# A nanobody against a gamma-glutamyl-gamma-aminobutyrate hydrolase family protein

Our target is a gamma-glutamyl-gamma-aminobutyrate hydrolase family protein from a Planctomycetota bacterium.

Target sequence: MKPRIGITSNLTVLDGRLRAHLAAAYLDAVAAAGGTPIILAPPPDPADAPAALDAVAALIPSGGADVDPQLWGEAPHPKTSILDPRRQRWDLRLIAEADARRMPVLGICLGCQEMAVARGGRLIQHVPDEPGARPHHGGDAHPRITHPVAIERGSLLARIVGAENLDVNSSHHQAAREPGRSMCVVARSPDGIIEAIEDPSPGRFFLGVQWHPEDIADQLRHRALFEALVRAAAGTRT

Starting nanobody, numbered sequentially along the chain: QVQLQESGGGLVQPGGSLRLSCAASGTISGIDWMGWYRQAPGKERELVASILSNGIIRYAESVEGRFTISRDNVKNTLYLQMNSLKPEDTAMYYCRDLLEGSWGQGTQVTVSS

Structure prediction before any mutation:
């Protein structure tokens, strides 16, 4: 039976209504990698997080808006657009519970940032304000751009993608500043912005990437992220 | 709806100690992501200490080594042990549920010689 992969959803107002929604690219990438995608939409009561994780073998915290910087004691930057509190609370409860269970986690974009925060890290609230920053997003019509990342030799990420350099698609204005307790930085863009973090503990699959591999999962090295997560999920069920 | 009630403030001499408590009640999802903040006259509220669900603790640099945050999940109570108090620690102290954003009403700490 294919391992079930939980994927967090967004919660935003669309057409005047609060909607739980998720880009189909996440579902497609998991299915193509041999997993069964399960959307974990934020309920009114986050106490359901343990029950939701009982139904899945791995977790993908997905993209979205920004984490509330008060979680690490900062006032919001003018460009910060804070998540719906229901989505934020749900995501952080799921990540903390998955981490306590040593469940495989692949955080994507916002999800990578949430993994850092859940481990006590901090975020850069607006990357363009950083000295020497290069573009990490396009304009409104073409929000994704491509830039290289350098990947740490010997990291789980390097073993998964089979390279120490990789071109990635990018659409973010925030990034991790501190990766969190027991986390390592394992990829950076040329301007030094953190692009991936992981728990280096042997046998632990706790990996966040700042780009959007779900949108380029037709490429072998990006597809490998989802395939590795699905393999880790199947091993957990053994 | 979370309700937070601080207690344990008071007047103390420099070098003294106080222990603040924050009792959480109502519709509680737990005391997983909690913090102590303070506001001195004419200043903005600032984070003093926080504690996450996994036990990770953060302190403001100005209180590190002197203050200790802890919690009792059975009593749903957050604590702040304040040692070696200084006049600059004088403030209204608030507890906060960091995820829900709820605040207590505060307890005054006054450190004066």
């Amino acid at each position: 039976m294919k391992p079930r992969i939980g994927i967090t959803s967004n919660l935003t107002v669309l057409d005047g209504r609060l909607r739980a929604h998720l880009a189909a690219a996440y579902l497609d990438a998991v299915a193509a990698a041999g997993g069964t995608p399960i959307i974990l939409a934020p309920p009114p009561d986050p106490a359901d997080a343990p029950a939701a994780l009982d139904a899945v073998a791995a977790l993908i915290p997905s993209g979205g808006a920004d984490v509330d910087p008060q979680l690490w004691g900062e006032a919001p930057h003018p460009k910060t657009s804070i998540l719906d509190p229901r989505r934020q609370r749900w995501d952080l409860r799921l990540i903390a519970e998955a981490d306590a269970r040593r469940m495989p986690v692949l955080g994507i974009c916002l999800g990578c940032q949430e993994m850092a925060v859940a481990r006590g890290g901090r975020l850069i609230q607006h990357v363009p304000d950083e000295p020497g920053a290069r573009p990490h997003h396009g304009g409104d019509a073409h929000p994704r751009i491509t830039h290289p990342v350098a990947i740490e030799r010997g990291s789980l990420l390097a073993r998964i993608v089979g390279a120490e350099n990789l071109d990635v698609n990018s659409s973010h204005h925030q990034a991790a500043r501190e990766p969190g307790r027991s986390m390592c930085v394992v990829a950076r863009s040329p301007d030094g912005i953190i692009e991936a973090i992981e728990d280096p503990s042997p046998g632990r699959f706790f990996l966040g990437v700042q780009w959007h591999p779900e949108d380029i999962a037709d490429q072998l090295r990006h597809r490998a992220l989802f395939e590795a997560l699905v393999r880790a999920a199947a091993g957990t069920r053994t | 709806q979370v309700q937070l009630q601080e207690s344990g403030g008071g007047l103390v001499q420099p070098g003294g100690s106080l222990r603040l408590s924050c009792a959480a009640s109502g519709t509680i999802s737990g005391i997983d992501w909690m913090g102590w903040y303070r506001q001195a006259p004419g200043k903005e509220r600032e984070l003093v200490a926080s504690i996450l669900s996994n036990g990770i603790i953060r302190y403001a640099e100005s209180v590190e080594g002197r203050f200790t945050i802890s919690r009792d999940n059975v009593k749903n109570t957050l604590y702040l042990q304040m040692n070696s108090l200084k006049p600059e620690d004088t403030a209204m102290y608030y507890c906060r549920d960091l995820l829900e954003g709820s605040w207590g009403q505060g307890t005054q700490v006054t450190v004066s010689s």

Every structure and outcome here is a computed prediction, not a measurement.

## The binder's CDR loops

We begin with four swaps in the binder: serine 29 to threonine in CDR1, leucine 52 to lysine in CDR2, and leucine 98 to tyrosine and leucine 99 to methionine in CDR3. In this mutant, predicted recognition of the target is far poorer. In the parent, our best design so far, Leu99 rests against target Arg89 and Leu92, while the other three only graze the surface. The mutant has no reliable pose, so we cannot assign blame, and we keep the parent.

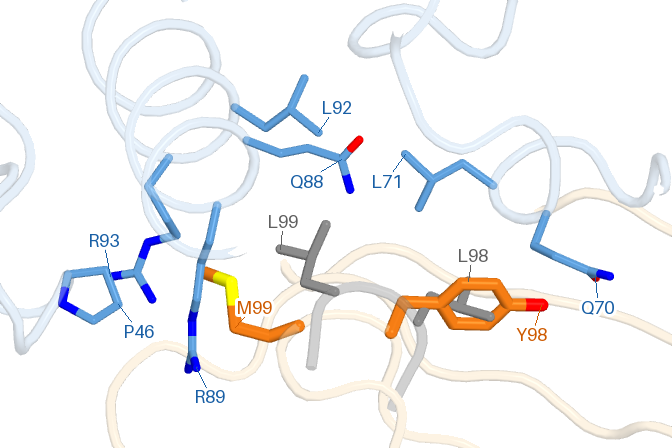
Leucine 98 to tyrosine and leucine 99 to methionine, laid onto the parent's pose near target Leu71, Arg89 and Leu92, with old side chains gray, new ones orange and target residues blue. These views use one predicted model apiece and draw its polar contacts as dashes; some don't hold up in repeat predictions, and the text doesn't count them.

Next come isoleucine 28 to tyrosine, glycine 30 to tyrosine and tryptophan 33 to phenylalanine in CDR1, with leucine 99 to isoleucine. In the prediction, these swaps appear to boost binding greatly. Positions 28 and 30 previously had no steady contact. Now Tyr28 lies against target Pro44 and Asp45, while Tyr30 hydrogen-bonds to Asp45 and covers Pro46 and Ala47. Aromatic rings generally pair well with prolines. Phe33 keeps target Leu71 and Leu92 but trades Val117 and Ala118 for Arg89 and Arg93, and Ile99 meets target Leu71, Pro85, Gln88 and Arg89.

The pose shifts, too. Binder Asp32 and Asp97 gain salt bridges to target Arg89, while binder Tyr37 and Arg58 lose their links to the target's Gln70 backbone and Glu178, respectively. All four swaps go into our new parent.

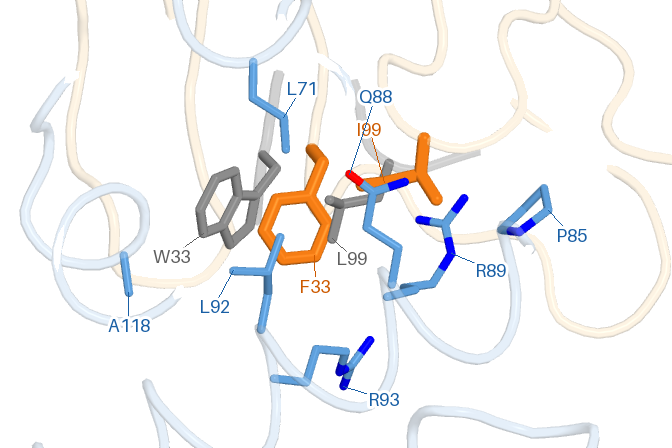
Tryptophan 33 to phenylalanine and leucine 99 to isoleucine, with target Leu71, Pro85, Arg89, Leu92 and Arg93.

Now take leucine 52 to isoleucine, serine 53 to valine, aspartate 97 to serine and isoleucine 99 to valine. After these swaps, predicted affinity is far lower. Binder Leu52 and Ser53 make only glancing contact, but Ser97 cannot replace the salt bridge to target Arg89, and Val99 offers less packing surface. Either loss could matter, though no dependable pose emerges to tell us.

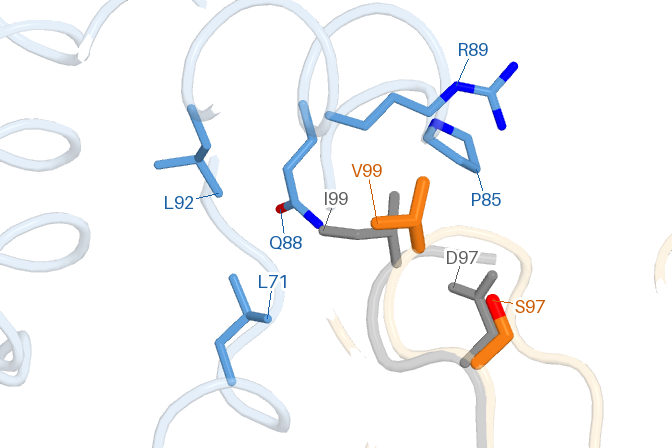
Isoleucine 99 to valine and aspartate 97 to serine, with target Leu71, Gln88 and Arg89.

Applied to the same parent, phenylalanine 33 to tryptophan with glutamate 100 to aspartate is predicted to be highly detrimental to binding. Phe33 sits among target Leu71, Arg89, Leu92 and Arg93, whereas binder Glu100 merely brushes the target. Tryptophan fits in the starting design, so perhaps the shifted pose has less room for it. With two swaps and no trustworthy pose, that remains a guess.

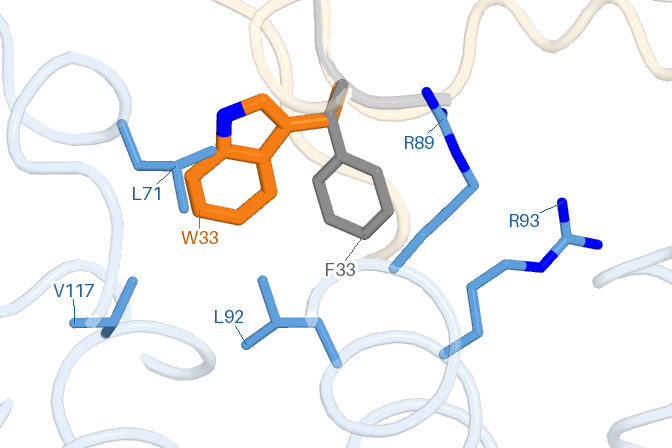
Phenylalanine 33 to tryptophan, laid onto the parent's pose among target Leu71, Arg89, Leu92 and Arg93.

Pairing tyrosine 28 to leucine with isoleucine 56 to valine renders the binder far less potent in the prediction. The parent's Tyr28 leans on target Pro44 and Asp45, and its Ile56 on target Arg119, Gly120 and Arg181. Both replacements are smaller, which may loosen both patches, but the mutant cannot be placed with confidence.

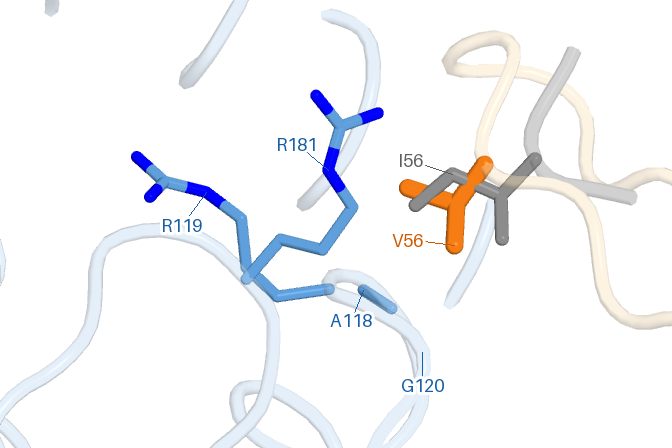
Isoleucine 56 to valine, with target Arg119, Gly120 and Arg181.

## Around CDR2 and CDR3

Consider serine 53 to leucine and leucine 98 to isoleucine. As long as both are included, the binder is expected to outbind the parent. Where serine hardly reached, Leu53 settles on Arg93 and Ala96 in a target helix. Ile98 keeps target Leu71 and adds Gln70. Binder Asn54 moves its hydrogen bond from the backbone of target Ala118 to that of Ala96, and the binder's Gly55 backbone bonds to target Arg181. Fuller nonpolar packing plausibly helps, and we carry both swaps forward.

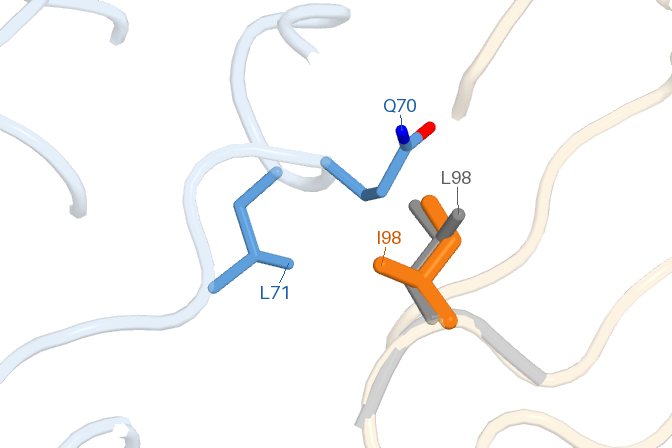
Leucine 98 to isoleucine, with target Gln70 and Leu71.

In the mutant with tyrosine 28 to arginine and isoleucine 99 to threonine, predicted recognition is far poorer. A charged chain replaces the ring on target Pro44, and a small polar residue replaces the hydrocarbon against target Leu71 and Pro85. Lost packing is a reasonable suspicion, although the pose is too uncertain to check.

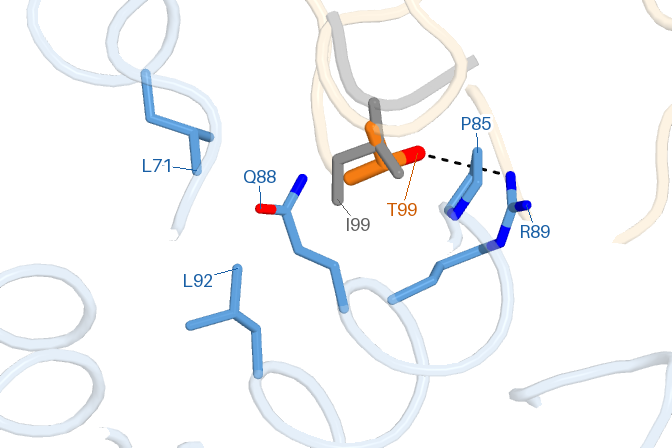
Isoleucine 99 to threonine, with target Leu71, Pro85, Gln88 and Arg89.

What about serine 50 to isoleucine with arginine 96 to lysine? As modelled, the pair appears to boost binding. Ser50 has no lasting partner, but Ile50 reaches target Trp72, a natural match for a hydrophobic side chain. Lys96 preserves the arginine's hydrogen bond to target Gln70. Binder Arg58 gains packing against target Arg122, while binder Tyr37 loses a hydrogen bond to target Gln70. We cannot separate the two swaps, and both join the parent.

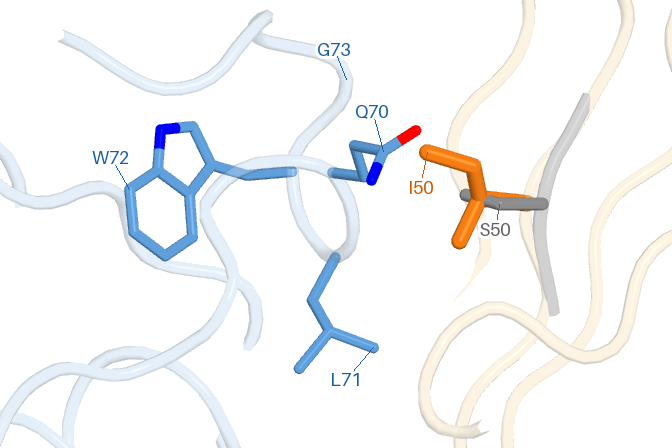
Serine 50 to isoleucine, with target Gln70, Leu71, Trp72 and Gly73.

## The target's Pro44 loop and Arg89 helix

After tyrosine 28 to isoleucine and tyrosine 30 to glycine, which restore the starting residues, predicted affinity is far lower. Ile28 finds no steady partner, and Gly30 only skims target Arg93. Binder Ser29 picks up target Pro46 and Arg93, apparently without making up the loss. This tells us the tyrosines matter as a pair, though not how much each contributes.

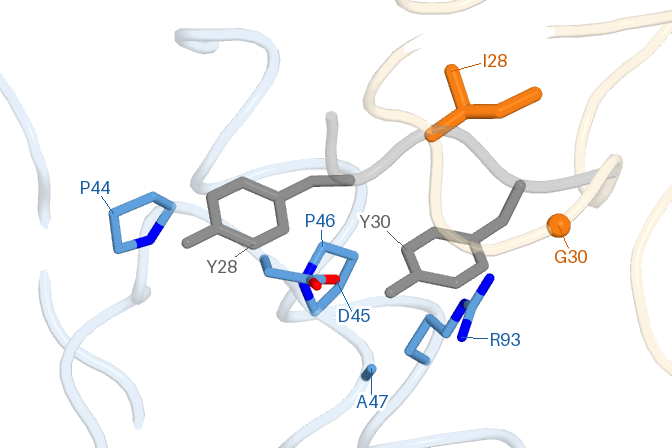
Tyrosine 30 to glycine and tyrosine 28 to isoleucine, with target Pro44 through Ala47 and Arg93.

The next mutant combines tyrosine 28 to phenylalanine, leucine 53 to glycine, isoleucine 99 to threonine and glutamate 100 to aspartate. Applied to our parent, the set is predicted to be strongly detrimental. Phe28 moves to target Pro46 and Arg89, and binder Tyr30 loses its bond to target Asp45. Gly53 gives up the leucine's packing, and Asp100 has no stable contact. Thr99 gains a hydrogen bond to target Arg89 but lets go of Leu71 and Pro85. The new contacts seem not to repay so much lost packing.

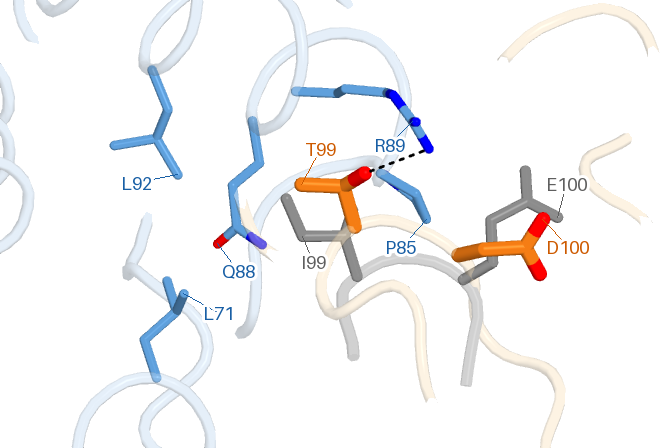
Isoleucine 99 to threonine and glutamate 100 to aspartate, with target Leu71, Pro85 and Arg89.

Combining glycine 55 to tyrosine with isoleucine 99 to methionine renders the binder less potent in the prediction, a milder drop this time. Tyr55 meets target Ala96 and bonds to the Ala118 backbone, replacing glycine's link to target Arg181. Met99 misses target Pro85, binder Ile50 leaves target Trp72, and binder Asn54 loses its bond to target Ala96. The cost may be spread across these sites.

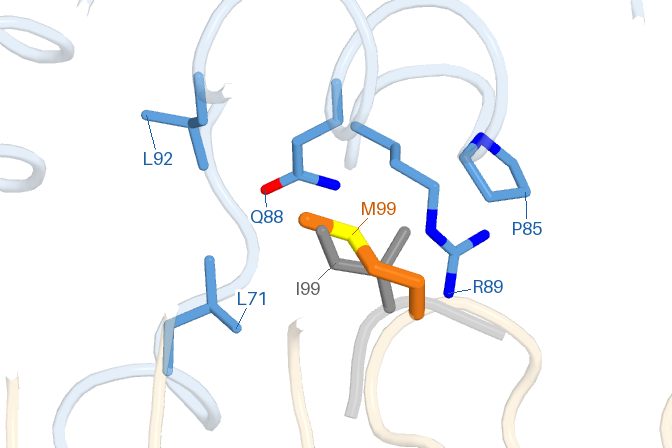
Isoleucine 99 to methionine, with target Leu71, Pro85, Gln88 and Arg89.

With asparagine 54 to valine and isoleucine 99 to tyrosine included, the binder is expected to underperform the parent by a wide margin. Valine's side chain cannot hydrogen-bond to the target's Ala96 backbone, and tyrosine may be too bulky between target Leu71 and Arg89. Both are inferences, since no convincing pose appears.

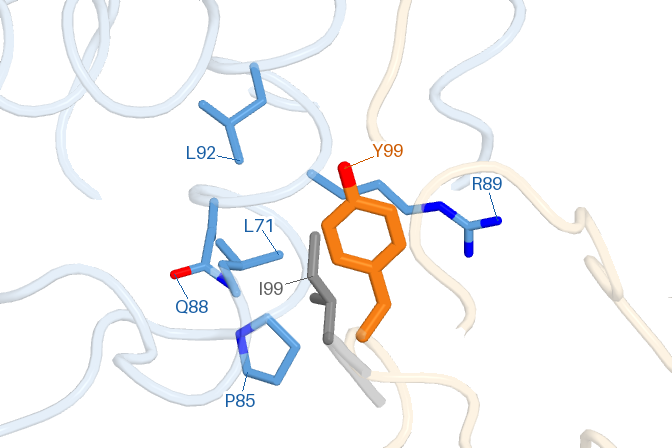
Isoleucine 99 to tyrosine, with target Leu71, Pro85, Arg89 and Leu92.

In the mutant with tyrosine 28 to arginine and isoleucine 50 to leucine, computed recognition is far poorer. Leu50 still lies on target Trp72, but Arg28 scarcely reaches target Pro44. Binder Tyr30, Phe33 and Ile99 also shed some packing. The contacts point toward the missing ring, without clearing the leucine.

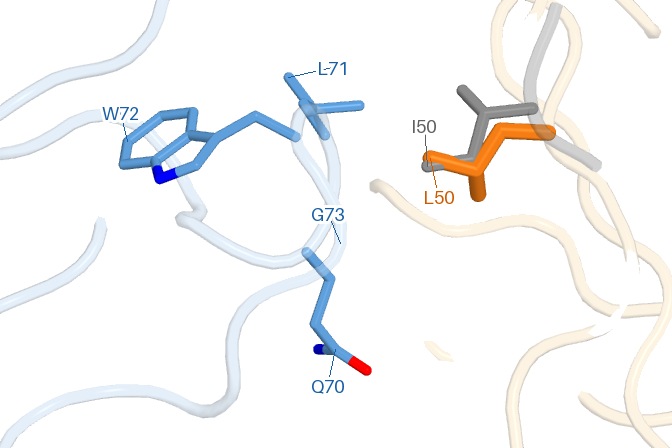
Isoleucine 50 to leucine, with target Leu71 and Trp72.

## The charged contacts

Now we have aspartate 32 to glutamine, phenylalanine 33 to isoleucine, arginine 58 to threonine and aspartate 97 to threonine. As modelled, they appear to compromise binding severely. In the parent, both aspartates pair with target Arg89, and Asp32 also pairs with target Arg93. Neutral replacements cannot form those salt bridges. But the binder's Phe33 ring and long Arg58 chain go too, and without a credible pose the cause stays open.

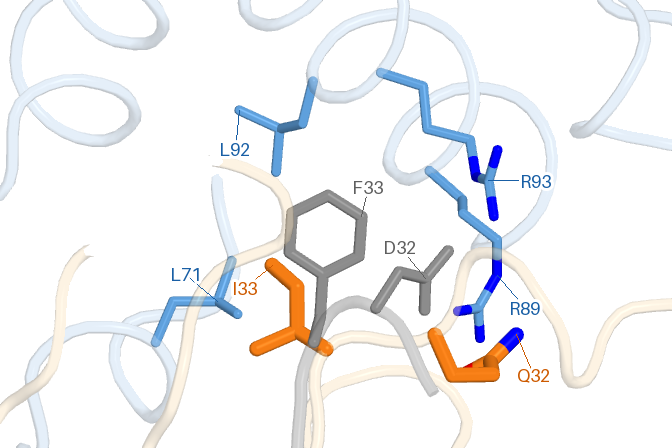
Phenylalanine 33 to isoleucine and aspartate 32 to glutamine, laid onto the parent's pose near target Leu71, Arg89, Leu92 and Arg93.

After arginine 58 to histidine and lysine 96 to leucine, predicted affinity is far lower. Binder Arg58 bonds to the target's Gly120 backbone and lies against Trp72 and Arg122, despite the latter's like charge. Histidine may lack that reach, and leucine cannot keep the lysine's bond to target Gln70. Again, the mutant's placement is unresolved.

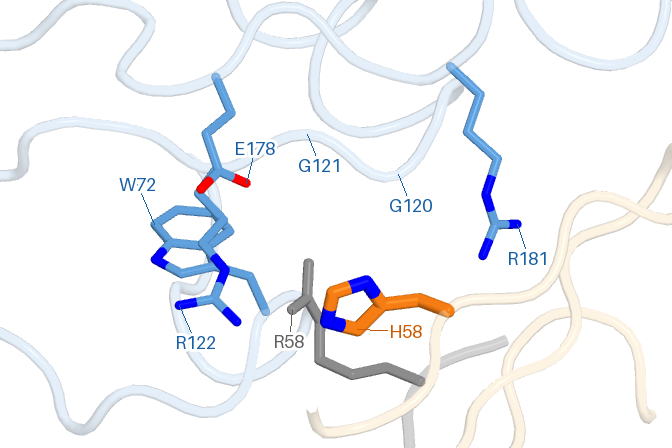
Arginine 58 to histidine, with target Trp72, Gly120 and Arg122.

Applied to the parent, arginine 58 to glutamine with aspartate 97 to tyrosine is predicted to be very detrimental. Gln58 keeps the bond to target Gly120 but leaves Trp72 and Arg122. Tyr97 forfeits the salt bridge to target Arg89 and finds no steady substitute. Binder Tyr28 and Tyr30 also lose their hold on target Asp45, suggesting that the disturbance spreads across the interface. The parent stays.

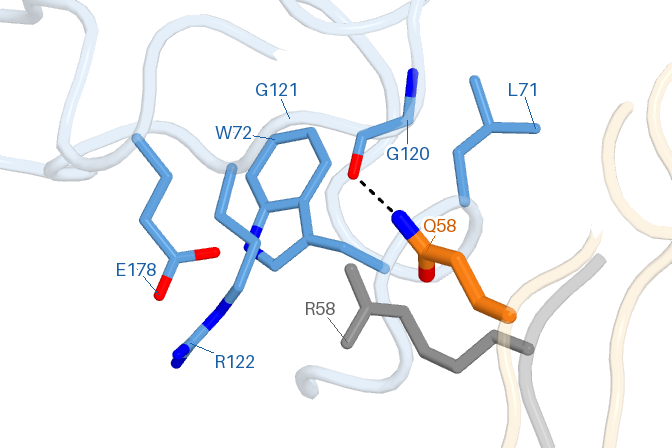
Arginine 58 to glutamine, with target Trp72, Gly120, Arg122 and Glu178.

## The whole interface

Our best design, predicted to bind far better than the start, carries the new residues Tyr28, Tyr30, Phe33, Ile50, Leu53, Lys96, Ile98 and Ile99.

Its sequence: QVQLQESGGGLVQPGGSLRLSCAASGTYSYIDFMGWYRQAPGKERELVAIILLNGIIRYAESVEGRFTISRDNVKNTLYLQMNSLKPEDTAMYYCKDIIEGSWGQGTQVTVSS

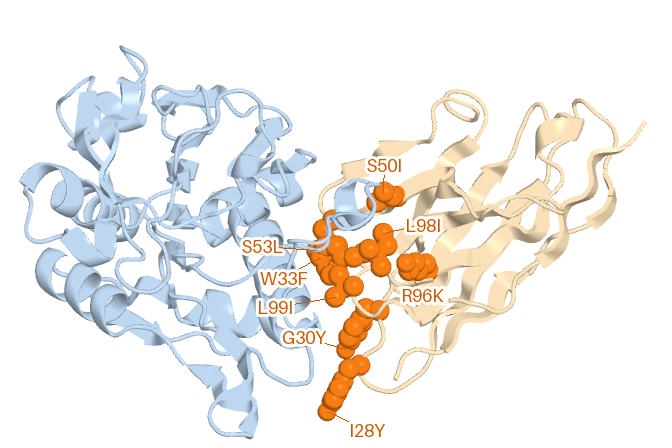
The final complex, with the target pale blue, the binder pale orange and side chains that differ from the start as orange spheres.

So what does this target want? The predictions favor tyrosines at binder positions 28 and 30 against the target's Pro44 to Ala47 loop, and aspartates at 32 and 97 facing the helix that carries target Arg89 and Arg93. They favor binder Phe33 and Ile99 around target Leu71 and Arg89, supported by branched hydrophobic side chains at binder positions 50, 53 and 98. The binder's Asn54, Gly55 backbone, Arg58 and Lys96 supply hydrogen bonds.

They disfavor mutants that strip away the tyrosines, neutralize those aspartates, shorten Arg58, or replace Phe33 or Ile99. Because every mutant carries several swaps, we should read these as predicted preferences for combinations, with each residue's share still uncertain.